# Interface changes in a minibinder against a Knr4/Smi1-like protein

The binder covers a surface formed by two helical stretches and the neighboring loops of a Knr4/Smi1-like domain-containing protein from Betaproteobacteria. The helices present acidic side chains around a nonpolar patch, while the loops contribute exposed glycines and an arginine. The 67-residue minibinder lays a β-strand across this surface, supported by adjacent strands and loops.

Target sequence: MNELLGRFQTCIESHFPGMAASLNPGASDADMDAFERAIGASLPSSVRALYRWHNGQAGDTGYYVIGLFFGLPFLPLDDSLRHWKDGTDFLNDMTAVERTAASSQYCCLPRGTVRQCAASKAWIPLADDAGGAYLGIDLDPDAAGSMGQVISFGAREFTRVQAGASLEQFLERLLGLYENGEYALVEQDDDEFSLSTVEPGTDHFLDYLRLKAEAQYPGK

Starting binder: LEITVTVSDDGVRIRIKRRRDDPDAKRLYRHSVEFRIGGVRIVKTQIKTRLRTIRIIVIGNDIFIEE

Folding the sequences together gives this model.
Amino acid sequence: MNELLGRFQTCIESHFPGMAASLNPGASDADMDAFERAIGASLPSSVRALYRWHNGQAGDTGYYVIGLFFGLPFLPLDDSLRHWKDGTDFLNDMTAVERTAASSQYCCLPRGTVRQCAASKAWIPLADDAGGAYLGIDLDPDAAGSMGQVISFGAREFTRVQAGASLEQFLERLLGLYENGEYALVEQDDDEFSLSTVEPGTDHFLDYLRLKAEAQYPGK
Amino acid sequence: LEITVTVSDDGVRIRIKRRRDDPDAKRLYRHSVEFRIGGVRIVKTQIKTRLRTIRIIVIGNDIFIEE
């Protein structure tokens, strides 16, 4: 993990200096212990190592910053917790009939990796798109999934994707995309850029992950 | 904060446009659920900022907004 994060740091400093400059200092063990107490669960050691490396990206409003996770902002612990609490409260306000009806709409790729539910307090937000879609850590995988797997979720992410069987595997995948130049910088306004994926080209990393998974698992 | 709700046969789209000079709109916490009961589409959305909570409920083609 530490060697992987070191390679990641070198890569983003070279390719995306603005992204690198937006990374907060690392979180303390006390900060992470408080987060675990608040969610009522332990974080995988890889997730603690990630937050010890950096506590998300700054949410500065004075400039445009490319999110660490291929355009999705890396959430500091306090923002992740706020998303988790608000999402858990929102879920708890639903009736059982509403939860069942909503949950029935979802599937996952690979099959059997992510539980078929509309939301779960076991899904820990790591990044968001500001529109209710997330990349996160799954602490309660389905039978074919892995504890601490990286998943996509959110109300309109009808296909949950296992983006990595572990945080390490996911970060190796992401680092590979960056190191190999498998991205396009798209100018939005003066000196403002966003990332697009390549093959397939998409404006949203979660769409890329879904399309890749659909191509890899076409039989469902 | 400007909120546009579009209801069509393809779904319900809720777009949020933030003013650059609005300090309350710097961070948004959005949660939503979409489902059908008895063939009727229901979308419940909650949007929170530091100072505001906005609830939007769409039932079929009817839109209800509460702040």

All structures and effects on binding described here come from computer modelling, not from experiment. Each mutant is built on, and compared with, the best design so far, called the template.

## R27E and F35L

This mutant is predicted to bind more weakly than the starting design. In the template, binder Arg27 forms a salt bridge from its loop to target Asp79, and Phe35, on the third strand, rests against target Glu98, Ala101 and Ala102. Glutamate would put like charges together, and leucine offers less surface to the helix. The mutant cannot be placed reliably, and either change could be responsible.

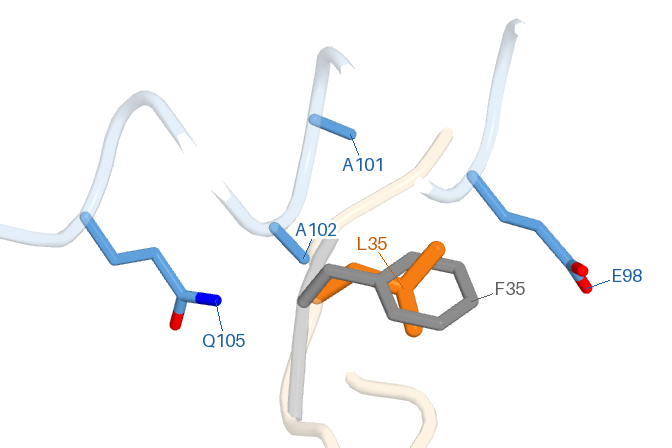
F35L beside target Glu98, Ala101, Ala102 and Gln105, with the old side chain in gray, the new one in orange and target residues in blue. Here and below, any dashes link polar atoms that lie close in one sampled model; the discussion ignores those that don't recur across predictions.

## E34T

E34T is predicted to impair binding. Binder Glu34, on the third strand, pairs with target Arg156 and makes a backbone hydrogen bond to Gln105. Threonine is short and neutral, so losing the salt bridge may be costly in this template, although the mutant's position is too uncertain to tell.

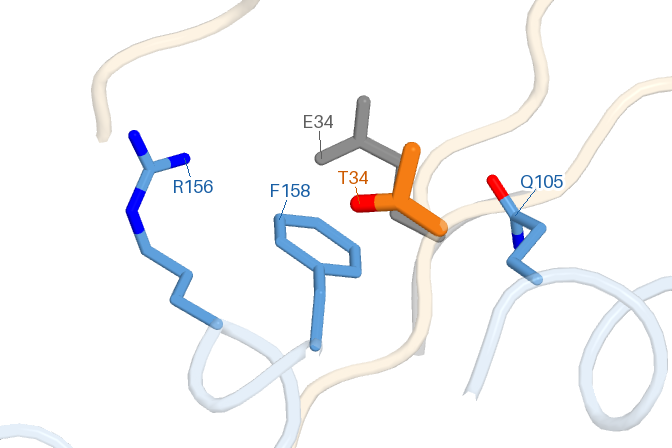
E34T near target Gln105, Arg156 and Phe158.

## R20K and K44R

Together, R20K and K44R come out behind in the prediction. The binder's loop residue Arg20 bonds to target Tyr64 and Asp189, while Lys44 on the fourth strand forms a salt bridge with target Glu98. Both changes keep the positive charge but alter reach and hydrogen-bond geometry. No dependable complex emerges to show which matters.

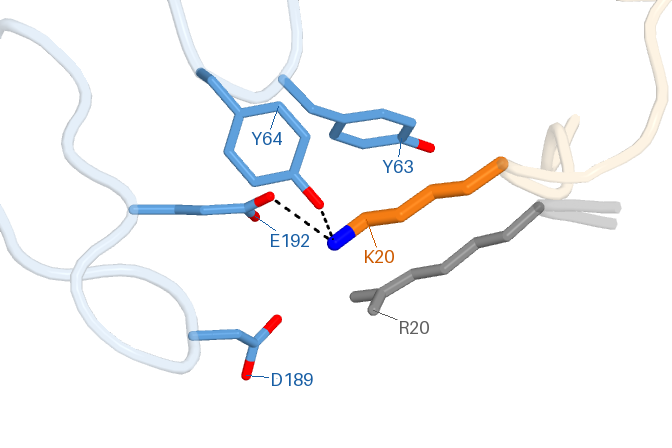
R20K with target Tyr63, Tyr64, Asp189 and Glu192.

## Y29D and E34Q

The prediction is that this pair diminishes binding. Binder Tyr29, on the third strand, hydrogen-bonds to target Asp79 and lies along Arg82 and His83. Aspartate removes the ring and brings a negative charge toward Asp79, while glutamine at binder position 34 gives up the charge that pairs with target Arg156. Both are plausible costs, but the mutant's contacts are unresolved.

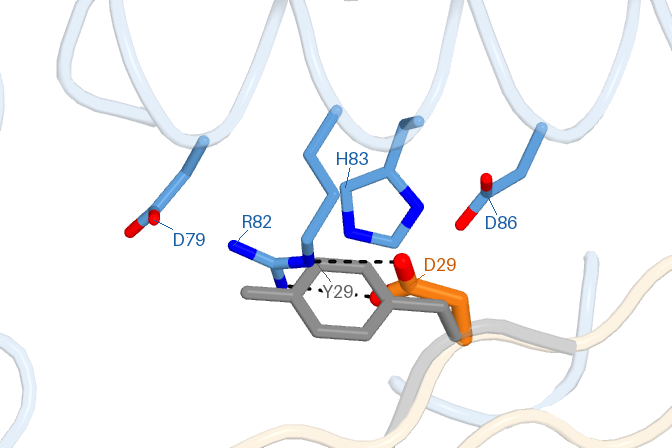
Y29D beside target Asp79, Arg82, His83 and Asp86.

## I37W

The I37W mutant is expected to bind more weakly. Binder Ile37, on the third strand, only grazes target Val97. Tryptophan may be too bulky here or may suit the strand less well than isoleucine. With no trustworthy placement for the mutant, the contacts do not settle the cause.

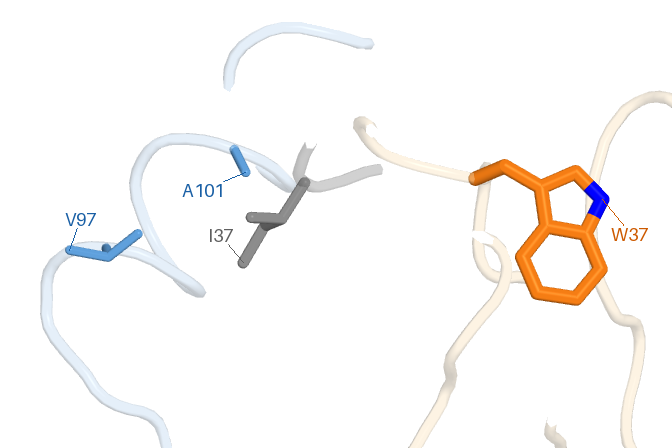
I37W laid onto the earlier design's pose, near target Val97 and Ala101.

## R30F

R30F is predicted to boost binding. Binder Arg30, on the third strand, lies against target Gly131 and hydrogen-bonds to its backbone. Phe30 gives up that bond but covers both Gly131 and Gly132, and its backbone bonds to target Tyr134. Binder Arg20 also gains contact with target Glu192. Glycines leave the main chain exposed, which probably makes this loop a good seat for a flat ring. The mutant becomes the template.

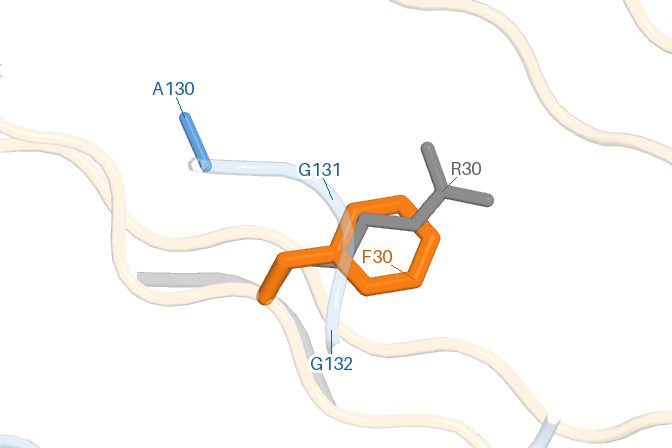
R30F at target Ala130, Gly131 and Gly132.

## V12E and L28H

This combination is predicted to be very harmful. Binder Val12, on the second strand, makes a backbone hydrogen bond to target Arg156, and the loop residue Leu28 brushes target His83, Asp128 and Ala130. Both changes replace nonpolar side chains with polar ones, and glutamate is less suited to a strand than valine. The binder's own structure may suffer, but no reliable complex is available to check this.

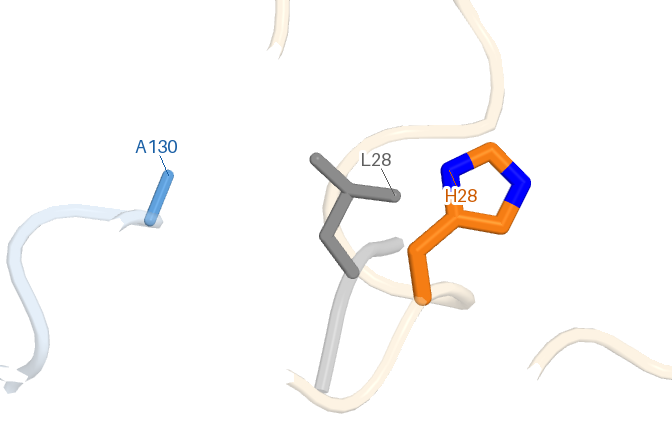
L28H next to target Ala130.

## R27D and Q46R

The mutant carrying R27D and Q46R comes out far behind in the prediction and has no well-defined position on the target. Aspartate at binder position 27 would turn the salt bridge with target Asp79 into a repulsion. On the binder's fourth strand, Gln46 leans on target Phe90, and arginine adds length and charge beside that ring. Their separate effects are unknown.

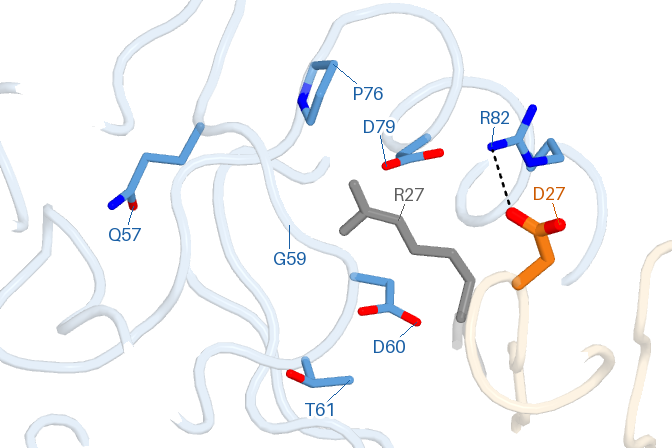
R27D among target residues including Asp60, Asp79 and Arg82.

## R27D and S32M

Paired with S32M, R27D is again predicted to impair binding severely. Binder Ser32, on the third strand, lightly touches target Phe90 and Ala155, and methionine might crowd them. The mutant's placement is uncertain. Every mutant with an acid at binder position 27 fares worse in the prediction, which suggests that the pairing with target Asp79 matters, though each also carries a second change.

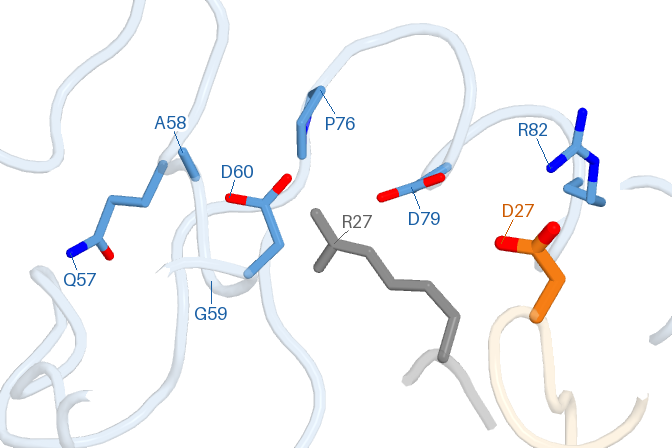
R27D with nearby target residues including Asp60, Pro76, Asp79 and Arg82.

## I16P and S32G

The I16P and S32G mutant is predicted to bind more tightly. On the binder's second strand, Ile16 grazes target Ala130, and Pro16 extends this light contact to Gly131. Gly32 stays near target Phe90 and Ala155, as serine does, while binder Arg20 no longer rests against target Glu192.

These small shifts do not explain the gain. Proline and glycine often destabilize strands, but here they may let the backbone settle more comfortably on the target. Both changes enter the template.

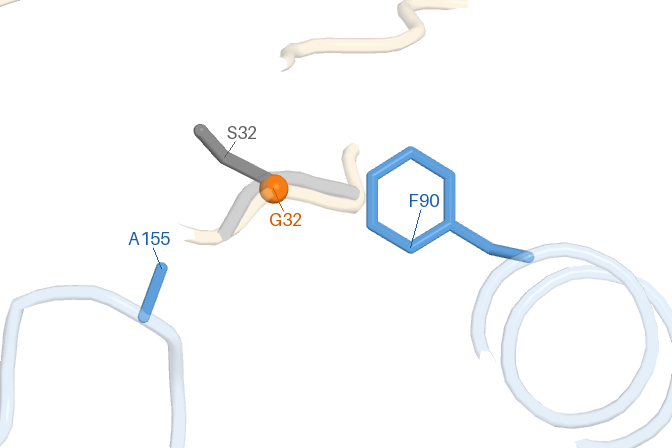
S32G near target Phe90 and Ala155.

## V12Q

On its own, V12Q is predicted to diminish binding sharply, and the mutant cannot be positioned with confidence. Binder Val12 bonds to target Arg156 through its backbone, which glutamine could in principle also do. Since glutamine and glutamate both appear in strongly disfavored mutants, the branched, nonpolar valine probably helps hold this strand in register.

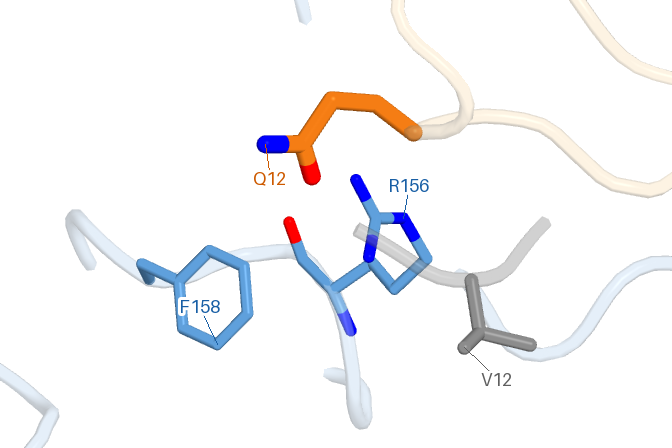
V12Q laid onto the earlier design's pose, beside target Arg156 and Phe158.

## F30L and Q46I

These two changes are predicted to be harmful. Binder Leu30 keeps the contacts with target Gly131 and Gly132 and the backbone bond to Tyr134. Binder Ile46 meets target Phe90 as glutamine does, and binder Arg20 gains a hydrogen bond to target Tyr64. The contacts therefore offer no clear explanation. Leucine may cover the glycines less well than a ring, but Q46I could equally be the cause.

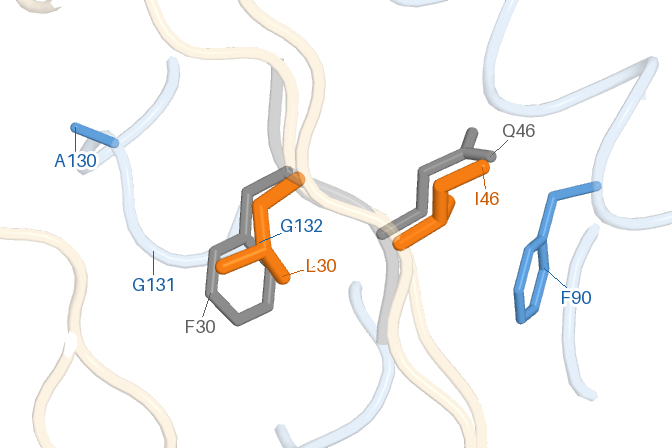
F30L and Q46I with target Phe90, Ala130, Gly131 and Gly132.

## R13F and I37T

With R13F and I37T, the design is predicted to bind much more weakly. Binder Arg13, on the second strand, lies against target Arg156 despite their like charges, whereas Phe13 hardly reaches it. Thr37 loses the light contacts of binder Ile37 with target Val97 and Glu98. Binder Arg20 also switches its salt bridge from target Glu192 to Asp191. Arginines can stack on one another, so removing an apparent repulsion may sacrifice a useful contact, though I37T may share the cost.

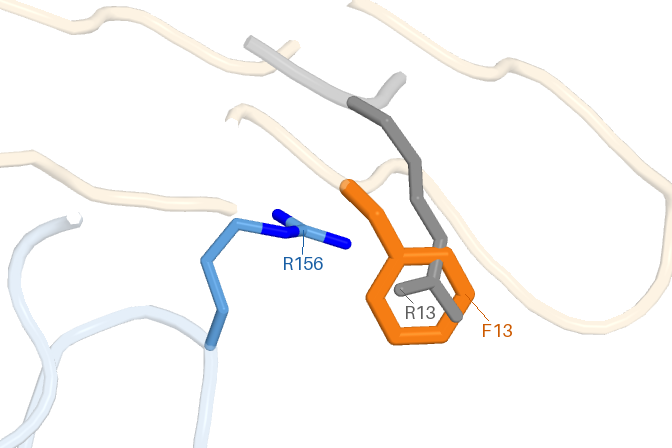
R13F beside target Arg156.

## D10E

D10E is predicted to be harmless, with binding about the same. Binder Asp10 sits in a loop at the fringe of target Arg156, and the longer Glu10 makes no lasting contact with the target. This position appears to contribute little, and the template keeps aspartate.

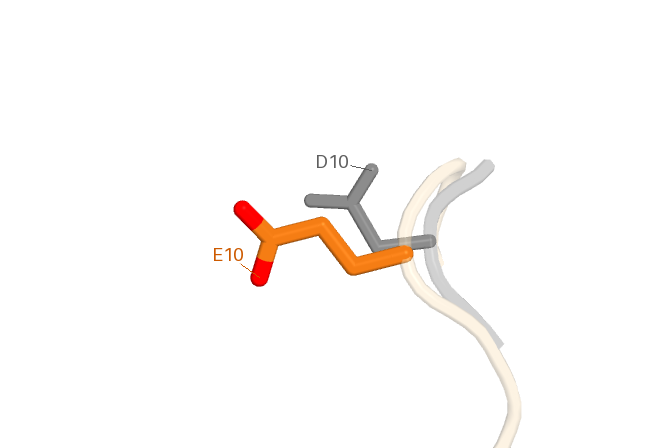
D10E, with no target residue close enough to be drawn.

## F35M

F35M is predicted to improve binding. Binder Met35 lies against the same target residues as phenylalanine: Glu98, Ala101 and Ala102. Binder Ile37 now rests on target Ala101, while binder Glu34 loses its backbone bond to target Gln105. A flexible, unbranched side chain may follow this shallow helix surface better than a rigid ring. The earlier leucine mutant is no clean comparison, because it also carries R27E. Met35 is carried forward.

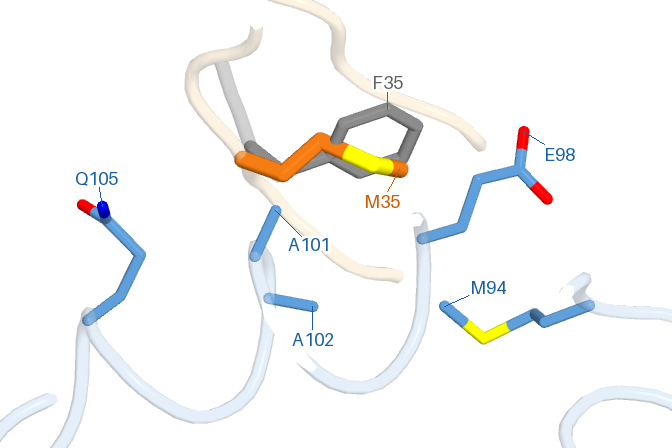
F35M with target Met94, Glu98, Ala101, Ala102 and Gln105.

## L28V and E34T

This mutant comes out ahead in the prediction. Binder Val28 keeps leucine's faint contacts with target His83, Asp128 and Ala130. Binder Thr34 gives up the salt bridge to target Arg156, stays against Phe158 and gains a backbone hydrogen bond to Tyr106. Binder Val33 loses contact with target Ala102.

E34T alone is predicted to impair binding in the starting design, so either the intervening changes make threonine a better fit or L28V supplies the gain. Both changes join the template.

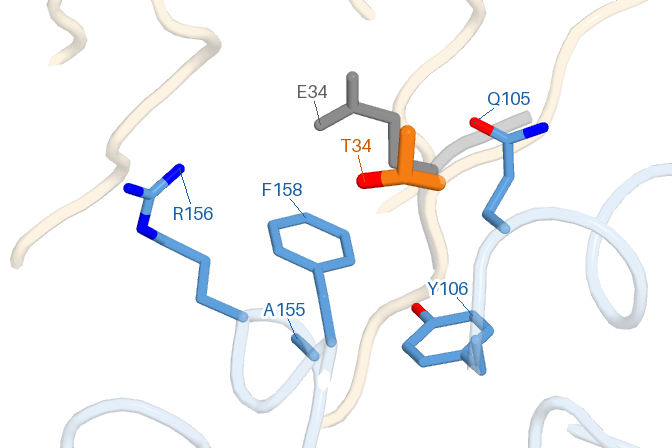
E34T near target Gln105, Tyr106, Ala155, Arg156 and Phe158.

## V33Y and T34S

V33Y with T34S is predicted to diminish binding. On the binder's third strand, Tyr33 keeps valine's contacts with target Phe90 and Met94, adds Glu98 and Ala102, and hydrogen-bonds to Glu98. Binder Ser34, however, loses the backbone bond to target Tyr106 and only skims Phe158. The loss of threonine's methyl group may loosen the strand, or the large tyrosine may displace it. Either way, the added contacts do not yield a better prediction.

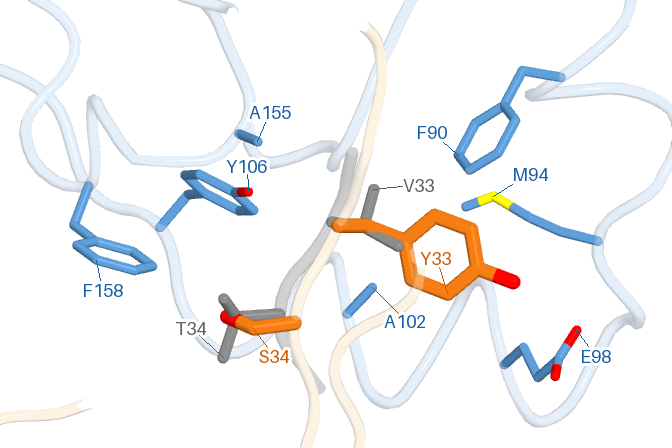
V33Y and T34S among target residues including Phe90, Met94, Glu98, Tyr106 and Phe158.

## The resulting design

The best design overall is the template carrying I16P, L28V, R30F, S32G, E34T and F35M. It is predicted to bind far more tightly than the starting design, with a confidently modelled interface.

Final binder: LEITVTVSDDGVRIRPKRRRDDPDAKRVYFHGVTMRIGGVRIVKTQIKTRLRTIRIIVIGNDIFIEE

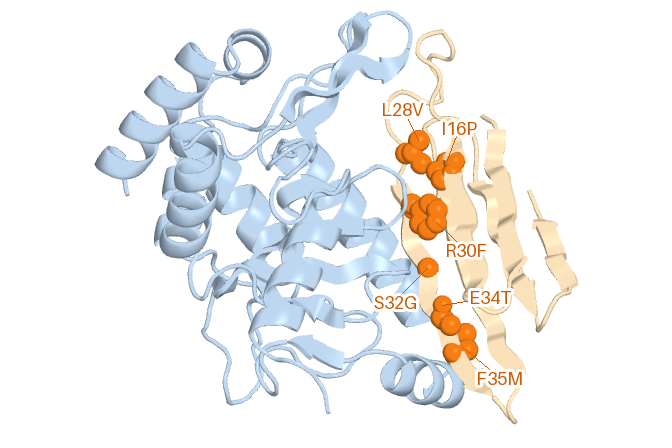
The whole final complex, with the target in pale blue, the binder in pale orange and the side chains that differ from the start as orange spheres.

## What this target wants from a binder

The predictions favor an interface carried by the binder's third strand. The clearest side-chain preferences, each from a single change, are an aromatic Phe30 over target Gly131 and Gly132, a flexible Met35 against Glu98, Ala101 and Ala102, and a branched Val12 on the neighboring strand by target Arg156.

In the best model, binder Tyr29 and His31 combine ring contacts with hydrogen bonds along the target helix from Asp79 to Phe90, and a compact Val33 covers Phe90 and Met94. Positive side chains meet the target's acids: binder Arg27 with Asp79, Lys48 with Asp86, Lys44 with Glu98 and Arg20 with Glu192. His31 and Lys48 are never varied, so their importance rests on contacts alone. Binder Pro16 with Gly32, and Val28 with Thr34, are favored as pairs, and the value of threonine depends on the rest of the design.

The predictions argue against long polar side chains at binder position 12 and tryptophan at 37. On the weaker evidence of paired changes, they also disfavor acids facing target Asp79, bulky residues at binder positions 32 and 33, and replacing binder Arg13 merely because it lies beside another arginine.